User: The target is the RteC protein from Bacteroidota: MKTSSTYYDNKVAHIIANELLYTYMLTKINPEENPDTILQNLDANKDISWTNSQNALIELIYALYVSNSITHGKIGIRKLALIFQILFRTPLNDIHHSFHRMKTRAGSRTAFLDQLKISLEEYMDKDL

The starting design is an 86-residue minibinder: GLSKKEKARFKRISKKIRNPLLILKNAAEVLGDDPEDKKGIIPLYKEILKVAKLTVDYFDPNDPDVKKARKNIKKSEKFLKKFEAQ

Predicted structure:
């Protein structure tokens, strides 16, 4: 019986990587040499991106990891980070070093989460 | 070398190629021991490398940014060969 969340997470990552890159595979059928055509094919499918800093995304990923909120805590940090890289089409390098920099920050070590809390509470308060 | 307009176009195209190559390299390092994931990663990496090669062949080969991109393509090819062999 396959009960591991790691197996399901690997399948999801595989599917997302294939779907993310289907536009890149169009060059396989059309031997285009024009860079503008290459750019059009690369842009055709995308409206979702991460628009905050990479450090903010890494902070979020680690918060989800340590809270055991994903797959009952049975997913490793590197696989969880890979899922977010695929979802937002944004590579993350050296997440371990970024996390250690956050741990030693003189100000808030959780600045992005603090802002998320404030933003959500302000949104909740708009109807009061 | 490349004109100002051509440099902007090359950088935009190169980023759209580079990001998925880096993500797939990260995927290979995390998931590459699973044969099913390996079978999914290799074809995608190969296809993006084809686009990368076409891109650098279209622009002035003497431009420093184009030369750097060719070096990065060679590094990506070496990584792919190593990954295929494991």
């Amino acid at each position: 019986m396959k009960t591991s969340s790691t197996y399901y997470d690997n399948k999801v990552a595989h599917i997302i990587a294939n779907e993310l890159l289907y536009t890149y595979m169009l060059t396989k059928i059309n031997p285009e040499e024009n860079p503008d055509t290459i750019l059009q094919n690369l842009d055709a499918n995308k409206d979702i991106s991460w628009t905050n800093s990479q450090n903010a995304l890494i902070e979020l990923i680690y918060a989800l990891y340590v809270s055991n909120s994903i797959t009952h805590g049975k997913i490793g940090i590197r696989k969880l980070a890979l899922i977010f890289q695929i979802l937002f089409r944004t590579p993350l390098n050296d997440i371990h070093h970024s996390f250690h920099r956050m741990k030693t920050r003189a100000g808030s070590r959780t600045a992005f989460l603090d802002q998320l809390k404030i933003s959500l509470e302000e949104y909740m308060d708009k109807d009061l | 070398g490349l004109s100002k307009k051509e440099k902007a176009r090359f950088k935009r195209i190169s980023k759209k190629i580079r990001n998925p190559l880096l993500i797939l390299k990260n995927a290979a390092e995390v998931l590459g021991d699973d044969p099913e994931d390996k079978k999914g990663i290799i074809p995608l990496y190969k296809e993006i490398l084809k686009v990368a090669k076409l891109t650098v062949d279209y622009f002035d080969p003497n431009d420093p940014d184009v030369k750097k991109a060719r070096k990065n393509i060679k590094k990506s090819e070496k990584f792919l060969k190593k990954f295929e062999a494991q």

How does it sit on the target?

Model: Binder helix 1 makes most of the contacts. Its R9 and K16 form salt bridges with target D36 and D43, and its N26 hydrogen-bonds to target Q85 and the L92 backbone. Binder I23 lies against target P91, while binder A27, V30 and L31 surround target L82. On helix 2, L44 meets target L21, and Y58 meets target P35. All structures and binding effects here are computed, not measured.

User: What does D to L at binder position 37 do?

Model: The calculation is indifferent, so the starting design remains the parent, the design each step builds on. This helix 2 aspartate has no stable partner; leucine reaches target A13, to no evident benefit.

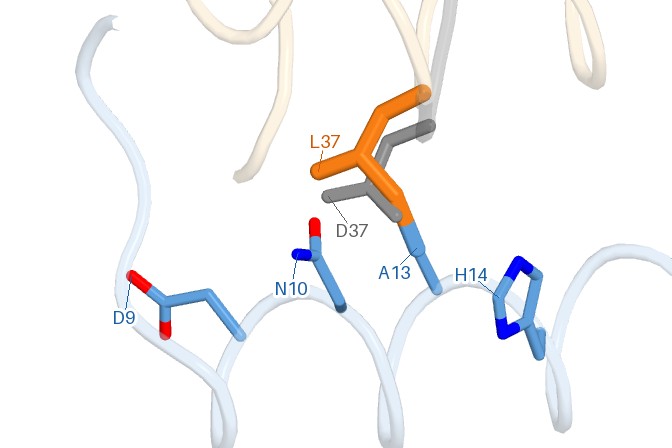
D to L at position 37 near target A13 and H14, with the old side chain gray, the new one orange and target residues blue. Here and below, any dashes link polar atoms that lie close in one sampled model; a bond that most other predictions lack is treated as absent in the text.

User: And R to F at position 12, L to R at 31 and E to H at 47?

Model: The calculation disfavors them, and they are dropped. In the parent, R12 touches target L39, and L31 touches target K79 and L82. The variant cannot be placed reliably, so its contacts offer no explanation.

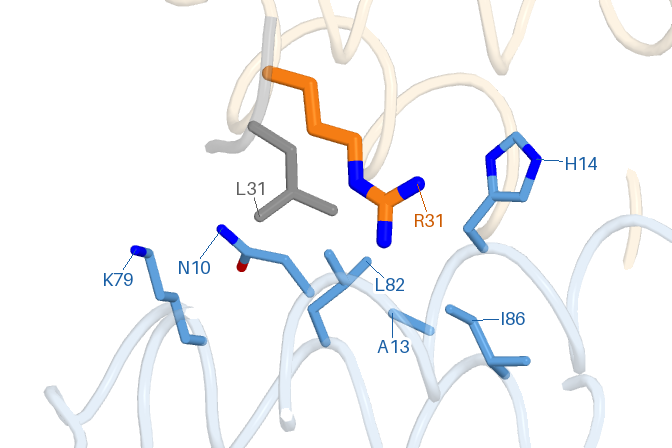
L to R at position 31 near target K79, L82 and I86, with the variant overlaid on the parent's pose.

User: What about R to K at position 12, P to N at 20 and E to S at 47?

Model: This step is favored and becomes the parent. Binder K12 still meets target L39, N20 grazes target L42, and S47 gives up a faint contact with target K28. Removing proline may steady helix 1, though no mutation is tested alone.

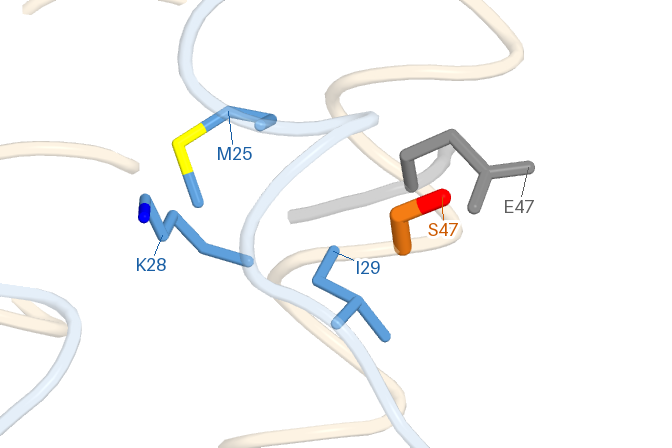
E to S at position 47 beside target M25, K28 and I29.

User: How do I to W at position 13, V to W at 30 and L to M at 44 fare?

Model: They are disfavored, so the parent stays. The original side chains rest on target L39, L82 and L21, respectively. Two tryptophans might crowd the interface, but without a dependable pose that is conjecture.

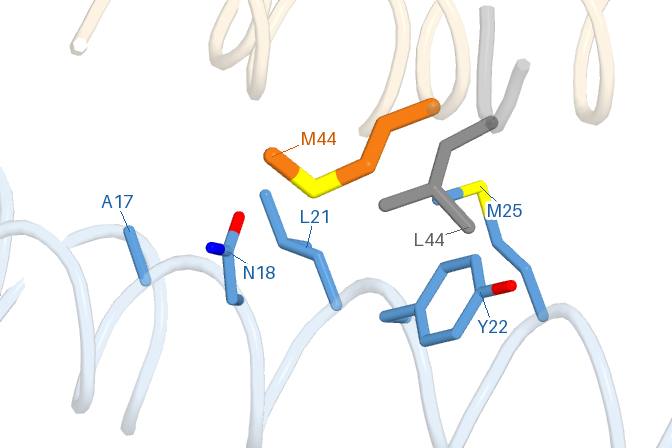
L to M at position 44 near target L21, Y22 and M25.

User: Take K to R at position 16, L to K at 54 and Y to K at 58.

Model: The result is about level, and the parent is kept. Binder R16 trades a salt bridge with target D43 for a hydrogen bond to the target L42 backbone. On helix 2, K54 only brushes the target, and K58 loses tyrosine's contacts with target N34 and P35.

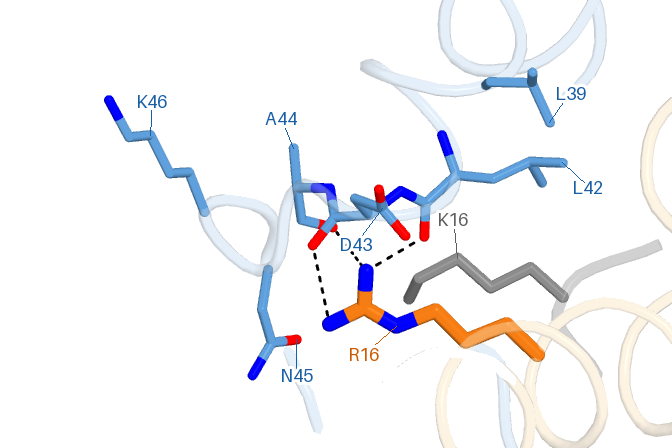
K to R at position 16 beside target L39, L42 and D43.

User: What happens with I to M at position 48?

Model: The calculation favors it, and it carries forward. Isoleucine has no consistent contact from this helix 2 site, whereas methionine reaches target I29 and L42. Its longer, flexible chain plausibly suits those nonpolar residues, although the pose also shifts, rearranging other contacts.

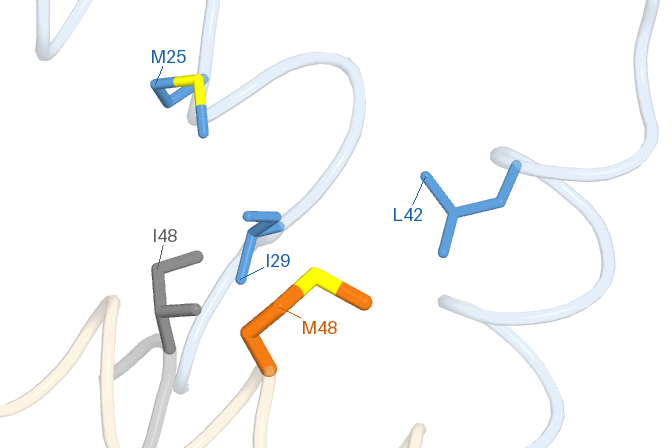
I to M at position 48 among target M25, I29 and L42.

User: And N to V at position 19 with L to W at 44?

Model: That pair is disfavored and set aside. Binder 19 touches target P91 either way. Binder L44 spans target Y22, I29 and P31, but tryptophan retains only Y22, and binder K16 loses its hydrogen bond. The large ring may fit poorly, though valine could share the blame.

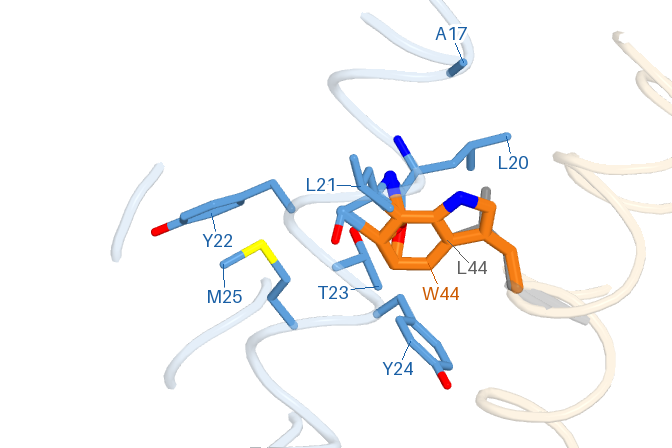
L to W at position 44 near target L21, Y22 and M25, with the parent overlaid on the new pose.

User: What about K to R at position 12 with Y to K at 58?

Model: Favored by the calculation, this variant takes over as parent. Neither old residue has a lasting contact in the parent. Now binder R12 pairs with target D43, while binder K58 pairs with target D36 and rests on L39. Matching these acidic residues may help; the same lysine finds no partner in the earlier variant, so context seems to matter.

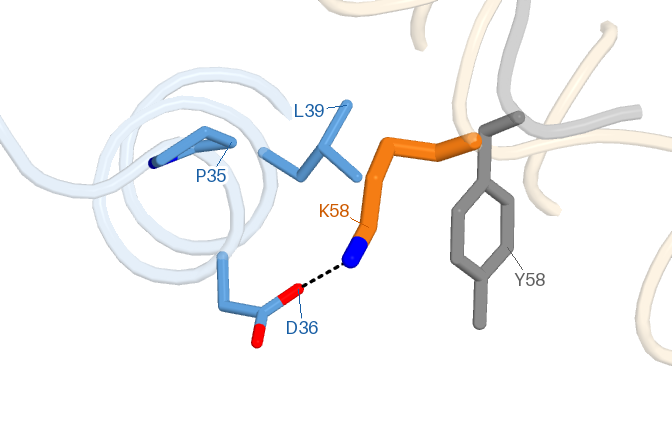
Y to K at position 58 beside target P35, D36 and L39.

User: How about K to M at position 16 and N to R at 26?

Model: The calculation disfavors this step, leaving the parent in place. Binder M16 cannot donate lysine's hydrogen bonds to the target backbone at L42 and D43. Binder R26 keeps the bond to target L92 but exchanges target Q85 for N93. Binder R9 also loses its salt bridge, so disrupted polar contacts are a likely cause.

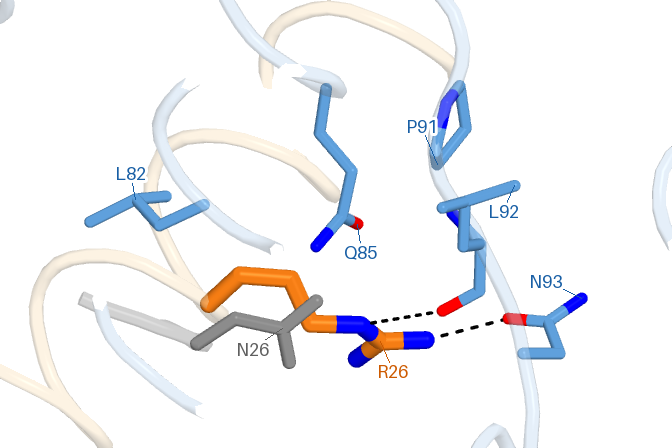
N to R at position 26 near target Q85, L92 and N93.

User: Consider R to K at position 9, I to L at 13 and A to Y at 27.

Model: These helix 1 mutations are disfavored and not kept. Binder K9 still pairs with target D43, and Y27 adds hydrogen bonds to the target backbone at N18 and Y22. However, binder 13 loses target L42, and binder L31 loses target L82. Tyrosine's bulk may displace neighboring packing.

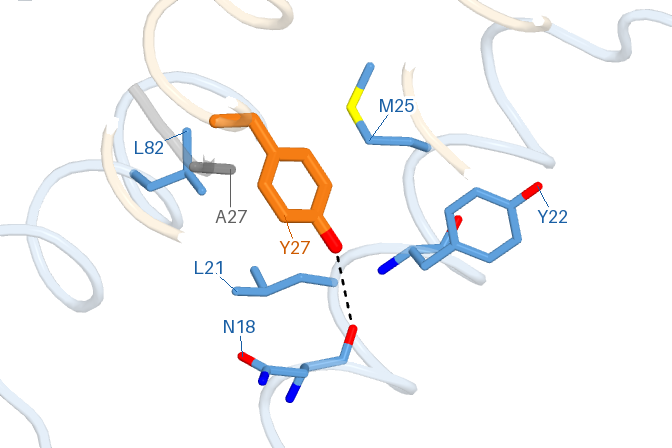
A to Y at position 27 among target N18, L21, Y22, M25 and L82.

User: What do T to Y at position 55 and F to V at 59 do?

Model: The calculation has no real preference, so the parent stands. Binder Y55 touches target L39 as threonine does, while V59, in the loop after helix 2, loses that contact. New packing against target P31 may offset losses around target L39 and L42.

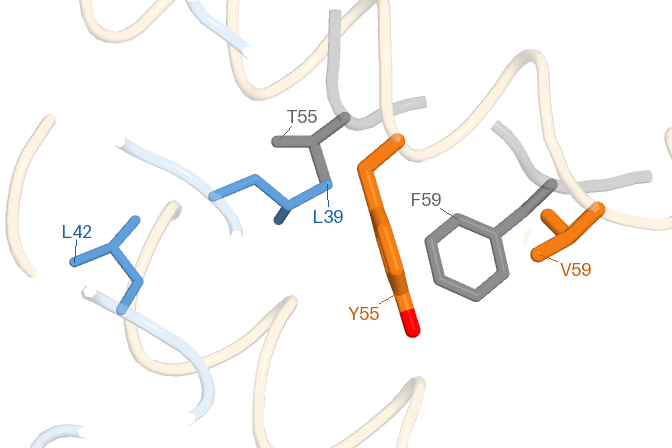
T to Y at position 55 and F to V at 59 near target L39 and L42.

User: And R to K at position 9, K to R at 16 and D to N at 37?

Model: They come out roughly neutral and are left behind. Binder K9 now merely grazes target D43, R16 preserves the bonds to the target backbone, and N37 moves a hydrogen bond from target H14 to N18.

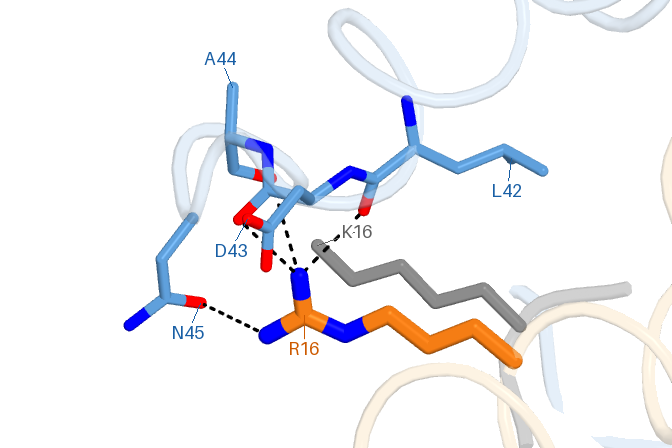
K to R at position 16 beside target L42 and D43.

User: What about V to D at position 30?

Model: It is disfavored, and valine stays. From helix 1, valine lies against target R78, K79 and L82. Aspartate forms a salt bridge with R78 but loses the other two, suggesting that nonpolar packing here is worth more than a charge pair.

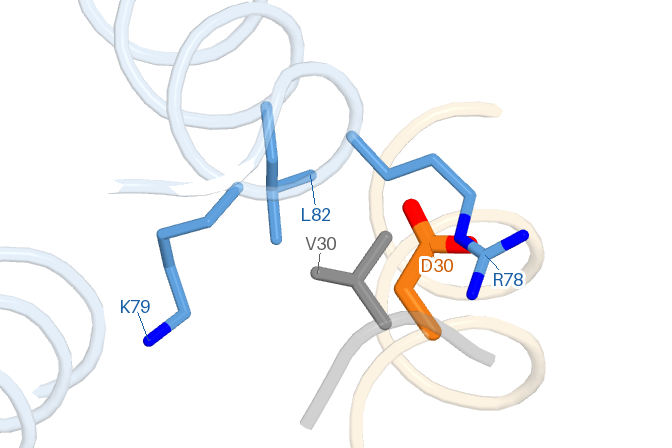
V to D at position 30 against target R78, K79 and L82.

User: How do S to L at position 47, T to V at 55 and K to Y at 58 fare?

Model: The calculation favors the set, making it the parent. Binder L47 keeps target P31 and adds L26, while binder V55 stays on target L39. Binder Y58 replaces the salt bridge to target D36 with a hydrogen bond and lies across target P35, D36 and L39. Broader packing along helix 2 probably helps, though the credit cannot be divided.

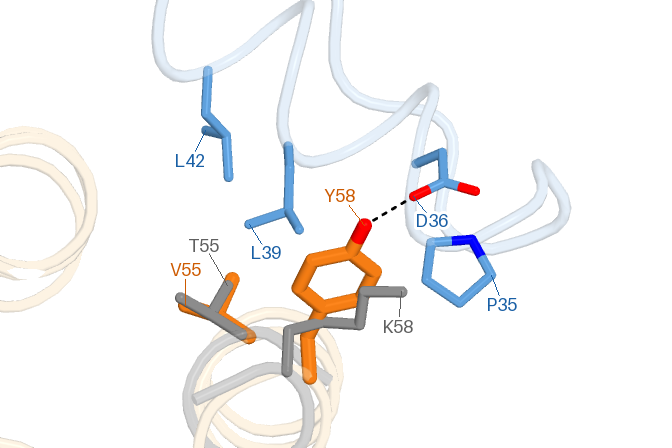
K to Y at position 58 and T to V at 55 near target P35, D36 and L39.

User: Take R to N at position 12, V to E at 30 and Y to W at 58.

Model: This combination is strongly disfavored and discarded. Binder N12 hydrogen-bonds to target D43 in place of a salt bridge, E30 loses target L82, and W58 loses the hydrogen bond to target D36. Any of these could contribute.

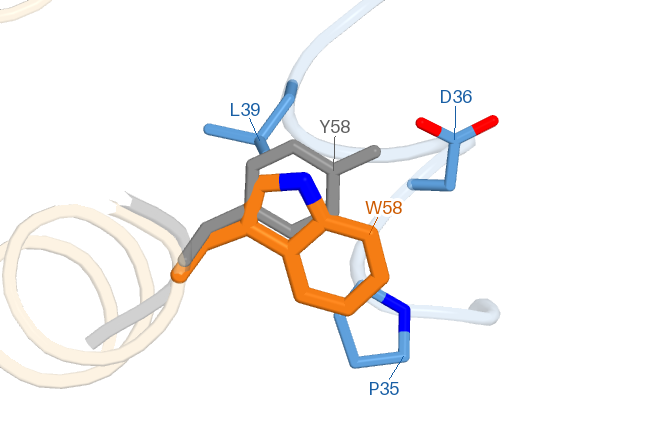
Y to W at position 58 beside target P35, D36 and L39.

User: And L to V at position 31?

Model: Valine is disfavored, so the parent holds. Binder L31, on helix 1, nestles among target A13, I16, A17, K79 and L82. Valine keeps no stable contact, apparently being too short to reach into this pocket.

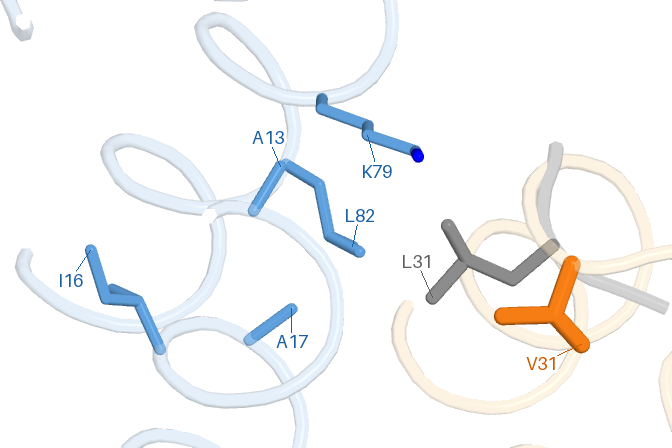
L to V at position 31 among target A13, I16, A17, K79 and L82.

User: Which design is best overall, and what does this target want?

Model: The current parent is best, strongly favored over the start by the calculation: GLSKKEKARFKRISKKIRNNLLILKNAAEVLGDDPEDKKGIIPLYKLMLKVAKLVVDYFDPNDPDVKKARKNIKKSEKFLKKFEAQ

Its net mutations are P to N at position 20, E to L at 47, I to M at 48 and T to V at 55.

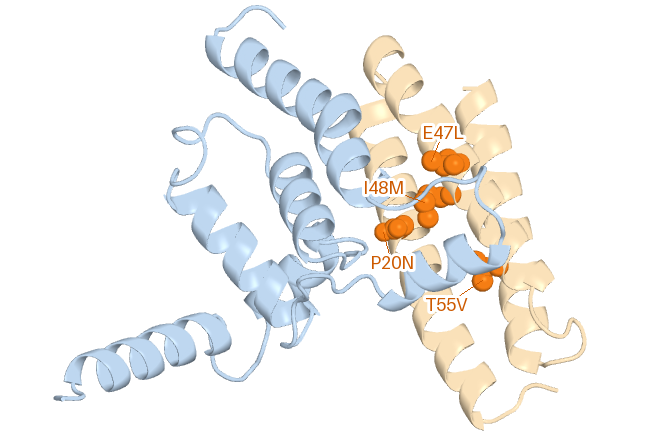
The final complex, with the target pale blue, the binder pale orange and side chains that differ from the start as orange spheres.

The predictions favor a nonpolar center with polar edges. On binder helix 1, the clearest preferences are leucine at 31, reaching between target A17 and L82, and valine at 30, against target R78 and L82. On helix 2, L44 and L47 cover target L21, Y22, M25, L26 and P31, while V55 and Y58 meet target L39, with the tyrosine also bonding to target D36. Methionine at binder 48 is favored when introduced, though its contacts do not persist in the final model.

At the edges, the models support basic residues at binder 9, 12 and 16 near target D43, and asparagine at 26 for target Q85 and L92, though this evidence comes from combined mutations. They argue against shortening binder 31 or making 30 acidic and, less certainly, against large aromatic rings at 13, 27, 30 and 44.